# Binder replacements against a metallo-beta-lactamase domain-containing protein

The target is a bacterial metallo-beta-lactamase domain-containing protein.

Target sequence: MLRKLVINPYQSNCYILGCNNTKQGLIIDPGGEPLRIIKVVTQLNLNIRYILLTHFHFDHTSGANEIRNITKAPVWIHKLDAQGLDFKPDGDIADGQIIALGNFNITVIHTPGHSPGGVCFHAPGVVFTGDALFAGSVGRTDFSGGDHNGLIRGIKQKIFPLGDGLRVYPGHGPQSTIGHERTTNPFFR

Starting minibinder sequence: MSYYPFLTPEEREIFRRMRRELRAARNPREKREVVRRFARQVNSSAAQAEYFEVAKEFGLPIPY

Computed backbone of the complex, before any changes:
């Protein structure tokens, strides 16, 4: 099961992903509104196993510490972004790491360029791209540690090969597909 | 909203300078130039939040 919450004030996307069979779940980018996020988790009857951060920016992370305190789930981020947080994460995630969630796996894909430790999460049928890839755009790369050419290269080499039918769930804005972005996104035409 | 209390002293000075330059800017083009230049000094969650709030304070859009 998958739920998207658009989080105020910066309109970032928080995702709640669960295994229907086991009721194990995870939260991606709890960027605020922690009580609203917890309400949805409770309504879905999920046991949260992980809080996963695509990168360190405040609009993706600001609810994480409170949700950790409520759920007791660990907060994980790529090591290159951990120092950017205003709290201490529970552990690191790395390129190629596999995270089990009930009956399926999530694979970590390091896609630096928006931030040094930016990652995507690949689950069955979907990819959560944080602020690497958006519908019709890519993440900005002019903050400290940014790298535009690296971001573009990483998306082409690591994300586009996942398959044209794969759904893209970005950190901001609407969903799309890899095939749509590969053929129409101005940064890849 | 202001994230100023959560900034390091160095970060606070960055955003004092950013505000000063935005107030001195004469037109929207100069304001966008200030915003772009100060992006390079953003390297923490708190600084990224304050950067968005400063740009919003001066009526400027911030792309993600």
């Amino acid at each position: 099961m998958l739920r998207k919450l658009v989080i105020n004030p910066y309109q970032s996307n928080c995702y709640i992903l669960g295994c229907n069979n086991t009721k194990q779940g995870l939260i991606i980018d709890p960027g605020g509104e922690p009580l609203r996020i917890i309400k949805v988790v409770t309504q879905l009857n999920l046991n949260i196993r992980y809080i996963l951060l695509t990168h360190f920016h405040f609009d993706h992370t600001s609810g994480a510490n409170e949700i950790r305190n409520i759920t007791k789930a660990p907060v994980w981020i790529h090591k290159l972004d951990a120092q950017g947080l205003d709290f201490k994460p529970d552990g690191d995630i790395a390129d190629g790491q596999i995270i089990a969630l009930g009956n399926f796996n999530i694979t970590v894909i390091h896609t630096p360029g928006h931030s040094p430790g930016g990652v995507c999460f690949h689950a069955p049928g979907v990819v959560f791209t944080g602020d690497a890839l958006f519908a019709g755009s890519v993440g900005r790369t002019d903050f400290s540690g940014g790298d535009h050419n690296g971001l573009i290269r990483g998306i082409k080499q690591k994300i586009f090969p996942l398959g044209d039918g794969l759904r893209v769930y970005p950190g901001h804005g609407p969903q799309s597909t890899i095939g749509h972005e590969r053929t129409t996104n101005p940064f890849f035409r | 909203m202001s994230y100023y209390p959560f900034l390091t002293p160095e970060e606070r000075e960055i955003f004092r300078r950013m505000r000063r330059e935005l107030r001195a800017a004469r037109n929207p083009r100069e304001k966008r130039e200030v915003v772009r230049r100060f992006a390079r000094q953003v390297n923490s969650s708190a600084a990224q939040a304050e950067y968005f709030e400063v740009a919003k304070e001066f009526g400027l859009p911030i792309p993600y």

All structures and binding effects described here are computed, not measured.

## Mutant 1

Q: What does changing binder proline 63 to arginine do to the starting design?

A: It is predicted to weaken binding greatly. This loop position keeps its backbone hydrogen bond to target Arg140, but the two arginines now touch and may repel each other. Binder Ser45 and Gln48 also lose hydrogen bonds to target Gly84 and Phe58, respectively. The starting design remains the current lead.

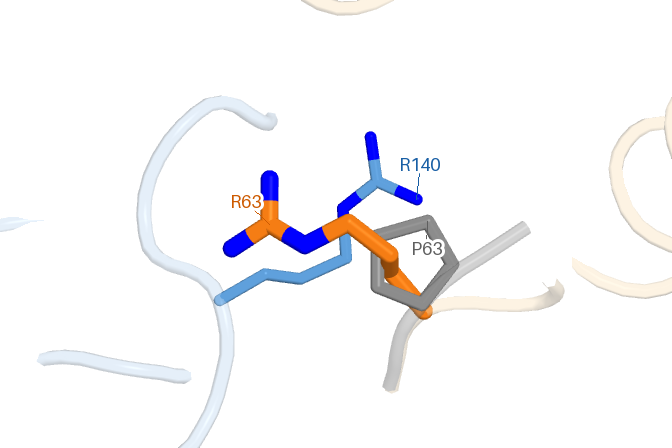
Proline 63 to arginine, with the old side chain gray, the new one orange and target Arg140 blue. Dashes in these pictures mark polar contacts in a single prediction; the text follows the consensus of the predictions, so the two can differ.

## Mutant 2

Q: What follows from glutamine 48 to methionine plus tyrosine 51 to arginine, in the binder's third helix?

A: The modelled interface deteriorates sharply. In the current lead, Gln48 hydrogen-bonds to the backbone of target Phe58, and Tyr51 to target Arg140. Methionine's side chain cannot donate that bond, and arginine may repel Arg140, but the mutant cannot be placed reliably. Neither replacement is kept.

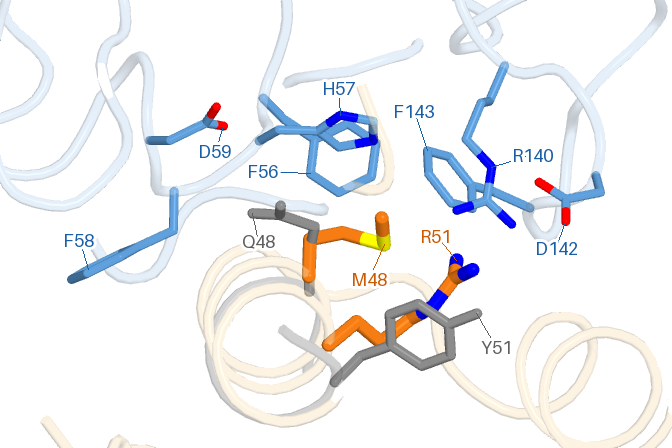
Glutamine 48 to methionine and tyrosine 51 to arginine, with target His57, Phe58, Arg140 and Phe143.

## Mutant 3

Q: How does binder tyrosine 51 to glutamate fare?

A: Predicted binding weakens greatly, with no dependable bound arrangement, so tyrosine stays. Glutamate could attract target Arg140, but that apparently cannot replace a ring lying against Arg140 and Phe143.

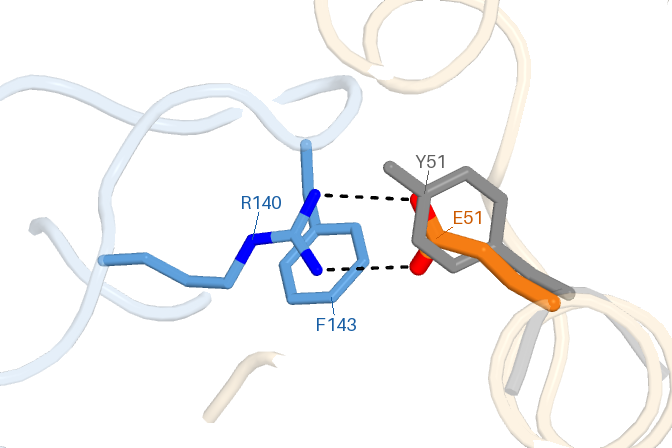
Tyrosine 51 to glutamate, beside target Arg140 and Phe143.

## Mutant 4

Q: What about binder arginine 36 to histidine, in helix two, with phenylalanine 52 to alanine, in helix three?

A: The pair is predicted to weaken binding severely and is dropped. Arg36 only grazes target Asp142, whereas Phe52 rests against target Tyr10. Losing that ring is the likelier cause, though the mutant's placement is uncertain and neither replacement is tested alone.

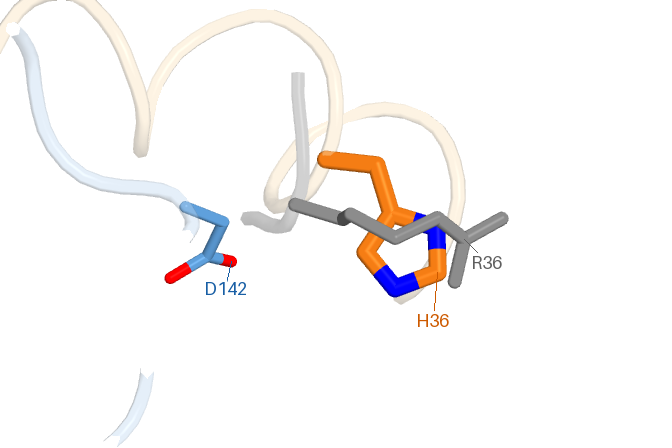
Arginine 36 to histidine, overlaid on the earlier design's pose, with target Asp142.

## Mutant 5

Q: How does the binder respond to arginine 40 to lysine, in helix two, and glutamate 53 to tyrosine, in helix three?

A: Its modelled interface deteriorates, so the current lead stands. Lys40 gains a backbone hydrogen bond with target Asp142, but the bulkier Tyr53 loses glutamate's hydrogen bond to target Tyr10. Binder Ser45 also loses its bond to target Phe56.

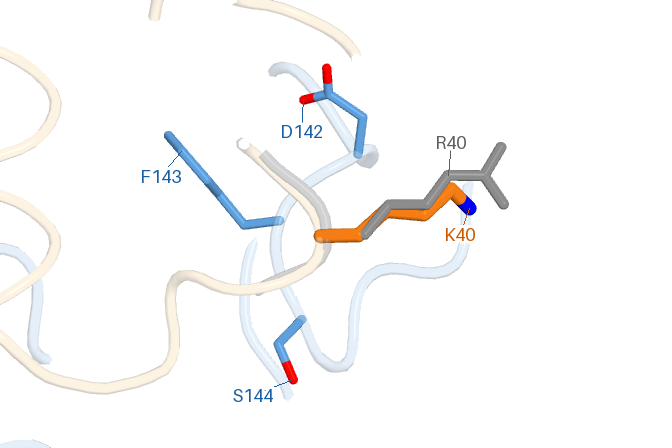
Arginine 40 to lysine, with target Asp142, Phe143 and Ser144.

## Mutant 6

Q: What does binder arginine 40 to lysine do alone?

A: Predicted binding is essentially unchanged, and arginine stays. Both positive residues merely skim target Asp142, Phe143 and Ser144. This points to the replacement at position 53 as the problem in mutant 5.

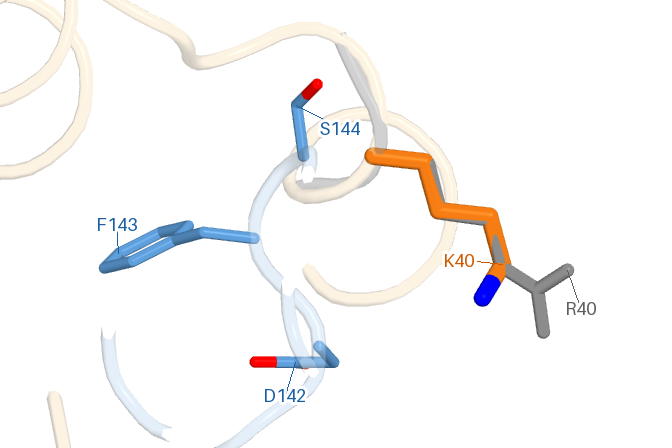
Arginine 40 to lysine, near target Asp142, Phe143 and Ser144.

## Mutant 7

Q: What is the effect of alanine 39 to phenylalanine, in the binder's second helix?

A: The modelled interface deteriorates greatly, and no convincing complex emerges. Alanine, which is retained, nestles against target Asp142 and Phe143, probably leaving too little room for a ring.

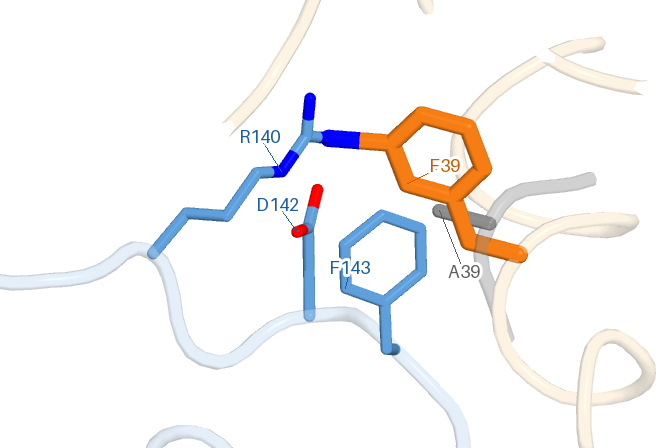
Alanine 39 to phenylalanine, with target Arg140, Asp142 and Phe143.

## Mutant 8

Q: And binder alanine 39 to isoleucine, with serine 45 to alanine in helix three?

A: This is predicted to weaken binding and is set aside. Ile39 still contacts target Asp142 and Phe143. Ala45 keeps the backbone bond with target Gly84 but, lacking a hydroxyl, loses the hydrogen bonds to the backbone of target Phe56 and Phe58, plausibly the main cost.

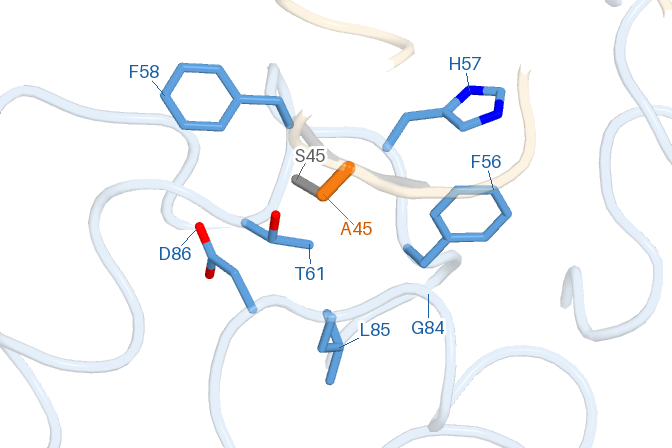
Serine 45 to alanine, with target Phe56, Phe58 and Gly84.

## Mutant 9

Q: What happens with serine 44 to asparagine and tyrosine 64 to arginine, both in binder loops?

A: Binding is predicted to weaken greatly, and both are discarded. Ser44 scarcely meets the target, while Tyr64 lies against target Phe134 and His172 and shares a backbone bond with Arg140. Trading that ring for a positive charge may be responsible, but the mutant's geometry is unresolved.

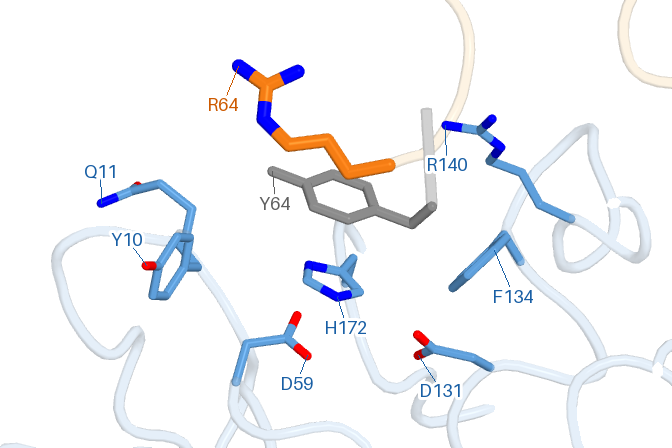
Tyrosine 64 to arginine, with target Tyr10, Phe134, Arg140 and His172.

## Mutant 10

Q: How does binder tyrosine 51 to aspartate compare with the current lead?

A: The modelled interface deteriorates sharply, so tyrosine remains. Aspartate forms a salt bridge with target Arg140 and still touches Phe143. As with glutamate, an opposite charge seems a poor substitute for a broad aromatic surface.

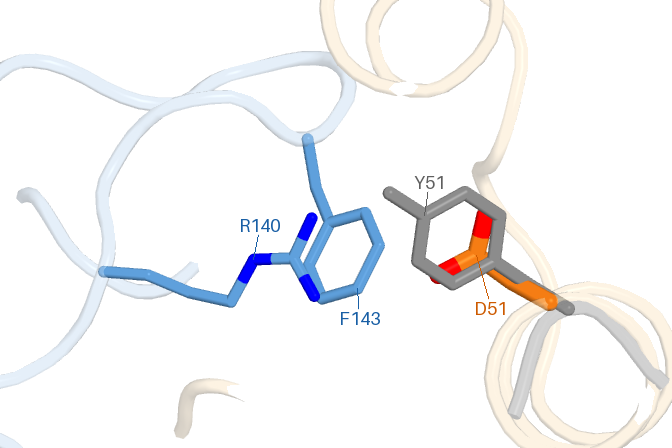
Tyrosine 51 to aspartate, with target Arg140 and Phe143.

## Mutant 11

Q: What comes of binder arginine 36 to tyrosine plus arginine 40 to tyrosine?

A: Predicted binding weakens greatly, and the arginines stay. Tyr36 remains peripheral and Tyr40 gains a backbone bond with target Asp142, while binder Ser45 loses its packing against target Phe58. Removing positive charges near the acidic Asp142 may contribute.

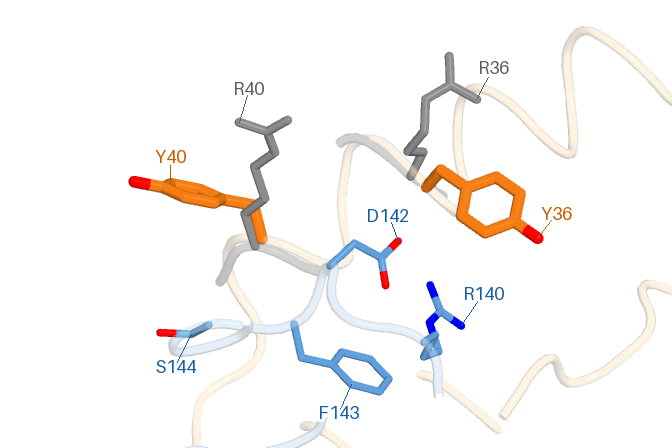
Arginine 36 to tyrosine and arginine 40 to tyrosine, with target Arg140, Asp142, Phe143 and Ser144.

## Mutant 12

Q: What results from serine 44 to threonine with proline 63 to arginine, in the binder's loops?

A: The pair is predicted to strengthen binding greatly, and this mutant becomes the current lead. Thr44, like serine, only brushes target Phe56 and Gly84. Arg63 keeps the backbone bond to target Arg140 and lies against it despite their like charges. Since Arg63 alone does poorly, threonine or the combination seems responsible. Its branched side chain might steady the loop, but the contacts do not explain the gain.

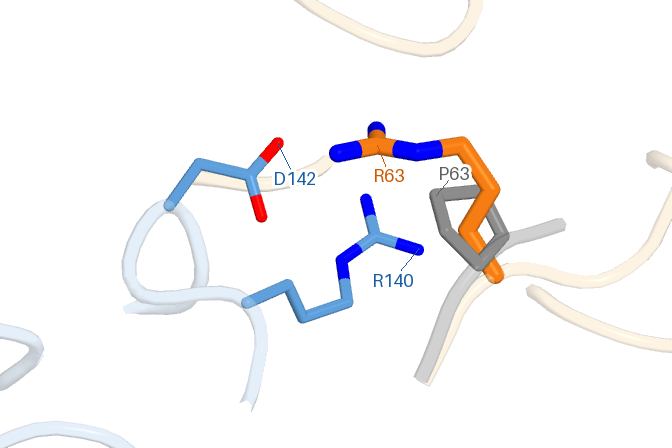
Proline 63 to arginine, with target Arg140 and Asp142.

## Mutant 13

Q: What does glutamate 50 to alanine do in the binder's third helix?

A: The modelled interface improves, making this the current lead. Neither residue consistently touches the target. Elsewhere, binder Phe6 gains contact with target Asp86, and binder Arg40 loses a backbone bond with target Asp142. The benefit is probably indirect, perhaps reflecting alanine's preference for helices.

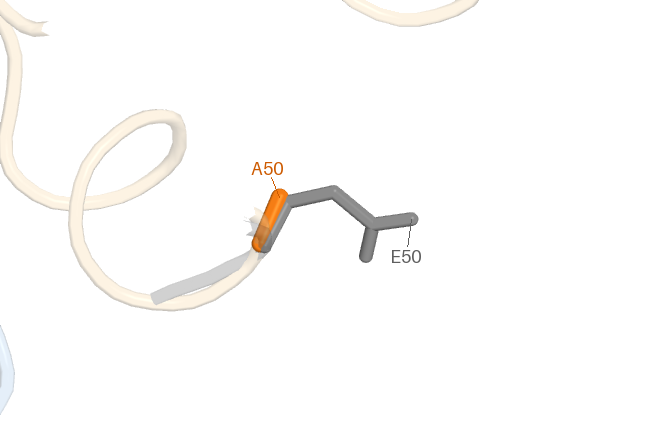
Glutamate 50 to alanine, with no target residue near enough to draw.

## Mutant 14

Q: How do the binder loop replacements tyrosine 3 to isoleucine and phenylalanine 6 to lysine fare?

A: Predicted binding holds about level, and neither is adopted. Their respective contacts with target Phe58 and Asp86 fade, and binder Ser45 loses its hold on target Phe56. Binder Tyr4 and Pro5 may compensate, as both now meet Phe58 and Pro5 also reaches Asp86.

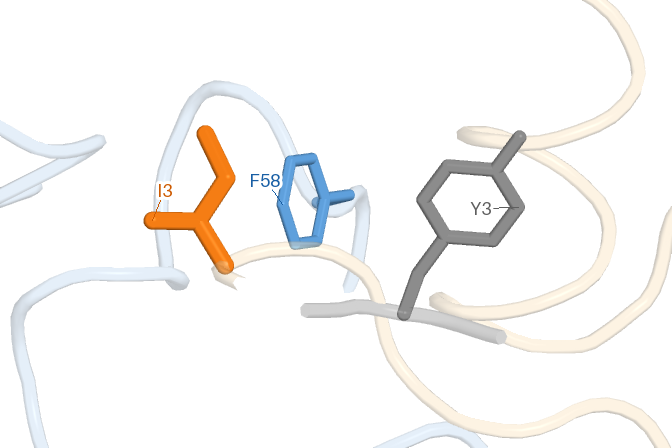
Tyrosine 3 to isoleucine beside target Phe58, with the old binder overlaid on the new pose.

## Mutant 15

Q: What about binder tyrosine 3 to glutamate with tyrosine 64 to phenylalanine?

A: The modelled interface deteriorates severely, without a trustworthy placement, and both tyrosines stay. Glutamate removes a ring that rests on target Phe58, while phenylalanine lacks the hydroxyl that bonds to the backbone of target Tyr10. Either could matter.

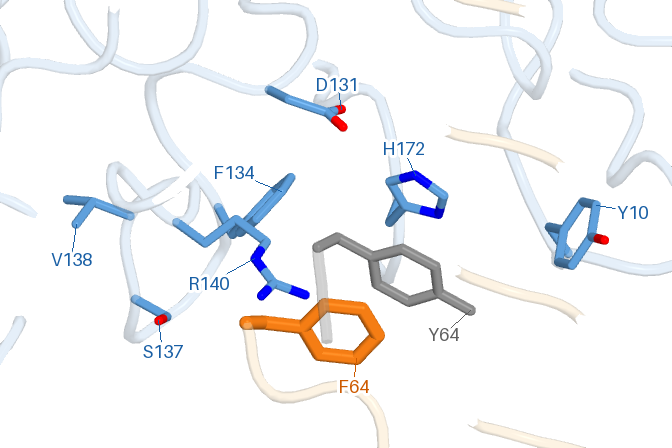
Tyrosine 64 to phenylalanine, overlaid on the earlier design's pose, with target Tyr10, Phe134, Arg140 and His172.

## Mutant 16

Q: What follows from binder tyrosine 64 to histidine?

A: The modelled interface is comparable, and the current lead stands. Histidine's ring still sits against target Phe134 and His172, and the backbone bonds to target His114 and Arg140 persist. A new hydrogen bond to His172 may offset the one lost to target Tyr10.

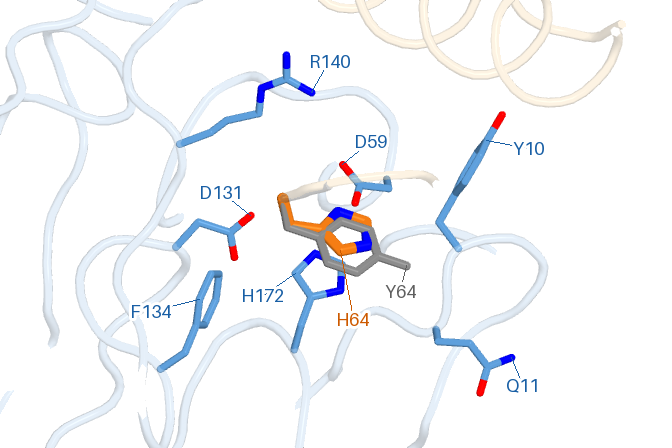
Tyrosine 64 to histidine, with target Tyr10, Phe134, Arg140 and His172.

## Mutant 17

Q: How does the binder respond to asparagine 43 to aspartate, in a loop, and lysine 56 to tyrosine, in helix three?

A: Predicted binding barely moves, and neither is kept. Position 43 still skims target Phe56, Gly84 and Ser144, while position 56 loses a faint contact with target Pro9. Binder Glu53 loses its hydrogen bond to target Tyr10, suggesting that this bond alone does not explain mutant 5.

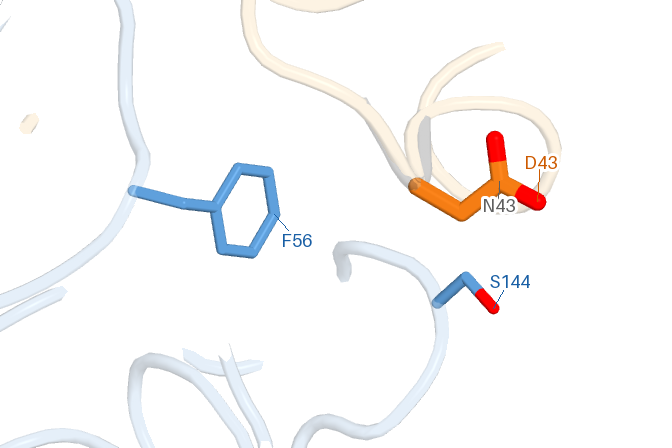
Asparagine 43 to aspartate, with target Phe56 and Ser144.

## Mutant 18

Q: What is the effect of binder tyrosine 3 to phenylalanine plus phenylalanine 52 to leucine?

A: Together they are predicted to weaken binding, and both are dropped. Phe3 still meets target Phe58, and Leu52 target Tyr10, but binder Phe6 loses contact with target Asp86. Leucine may cover Tyr10 less well than a ring, though the two effects cannot be separated.

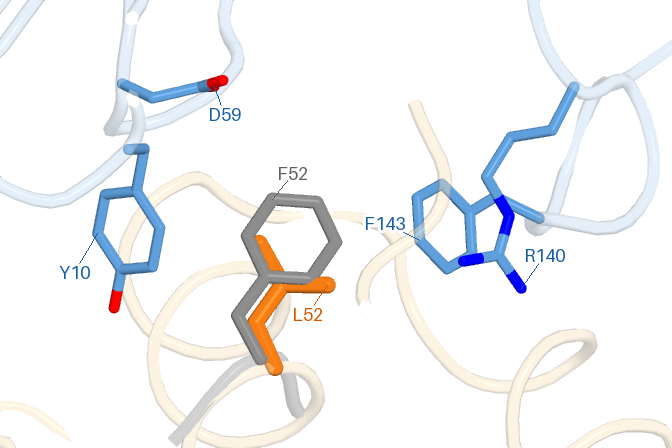
Phenylalanine 52 to leucine, with target Tyr10, Asp59, Arg140 and Phe143.

## What this target wants from a binder

The best design is mutant 13, carrying serine 44 to threonine, glutamate 50 to alanine and proline 63 to arginine. Its interface is modelled with confidence, and its predicted binding is far stronger than the starting design's.

Final sequence: MSYYPFLTPEEREIFRRMRRELRAARNPREKREVVRRFARQVNTSAAQAAYFEVAKEFGLPIRY

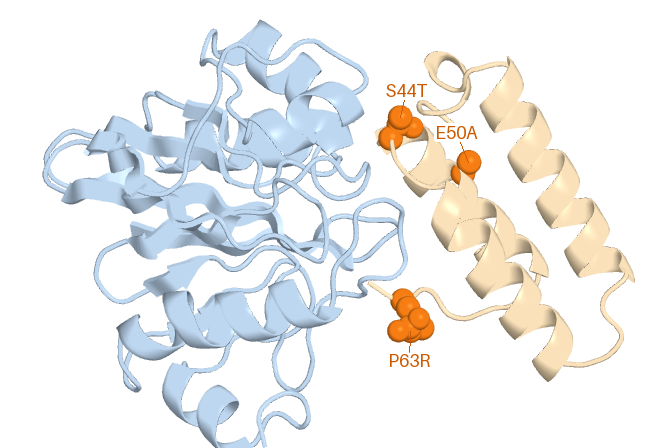
The final complex, with the target pale blue, the binder pale orange and side chains that differ from the start as orange spheres.

The predictions favor aromatic binder residues: Tyr51 against target Arg140 and Phe143, probably Phe52 against target Tyr10, and tyrosine or histidine at 64 against target Phe134 and His172. They also favor a small Ala39 and, judging from paired replacements, polar Ser45 and Gln48, which hydrogen-bond to the target backbone around Phe58. Binder Val42, never varied, contacts target Phe143 and Ser144, while the contacts of binder Tyr3 and Phe6 appear replaceable by their neighbors.

In the binder, the predictions support keeping Thr44 and Arg63 together, along with Ala50. They argue against charged residues at 51, a bulky ring at 39, Arg63 without Thr44, tyrosines at both 36 and 40, and probably tyrosine at 53 or arginine at 64.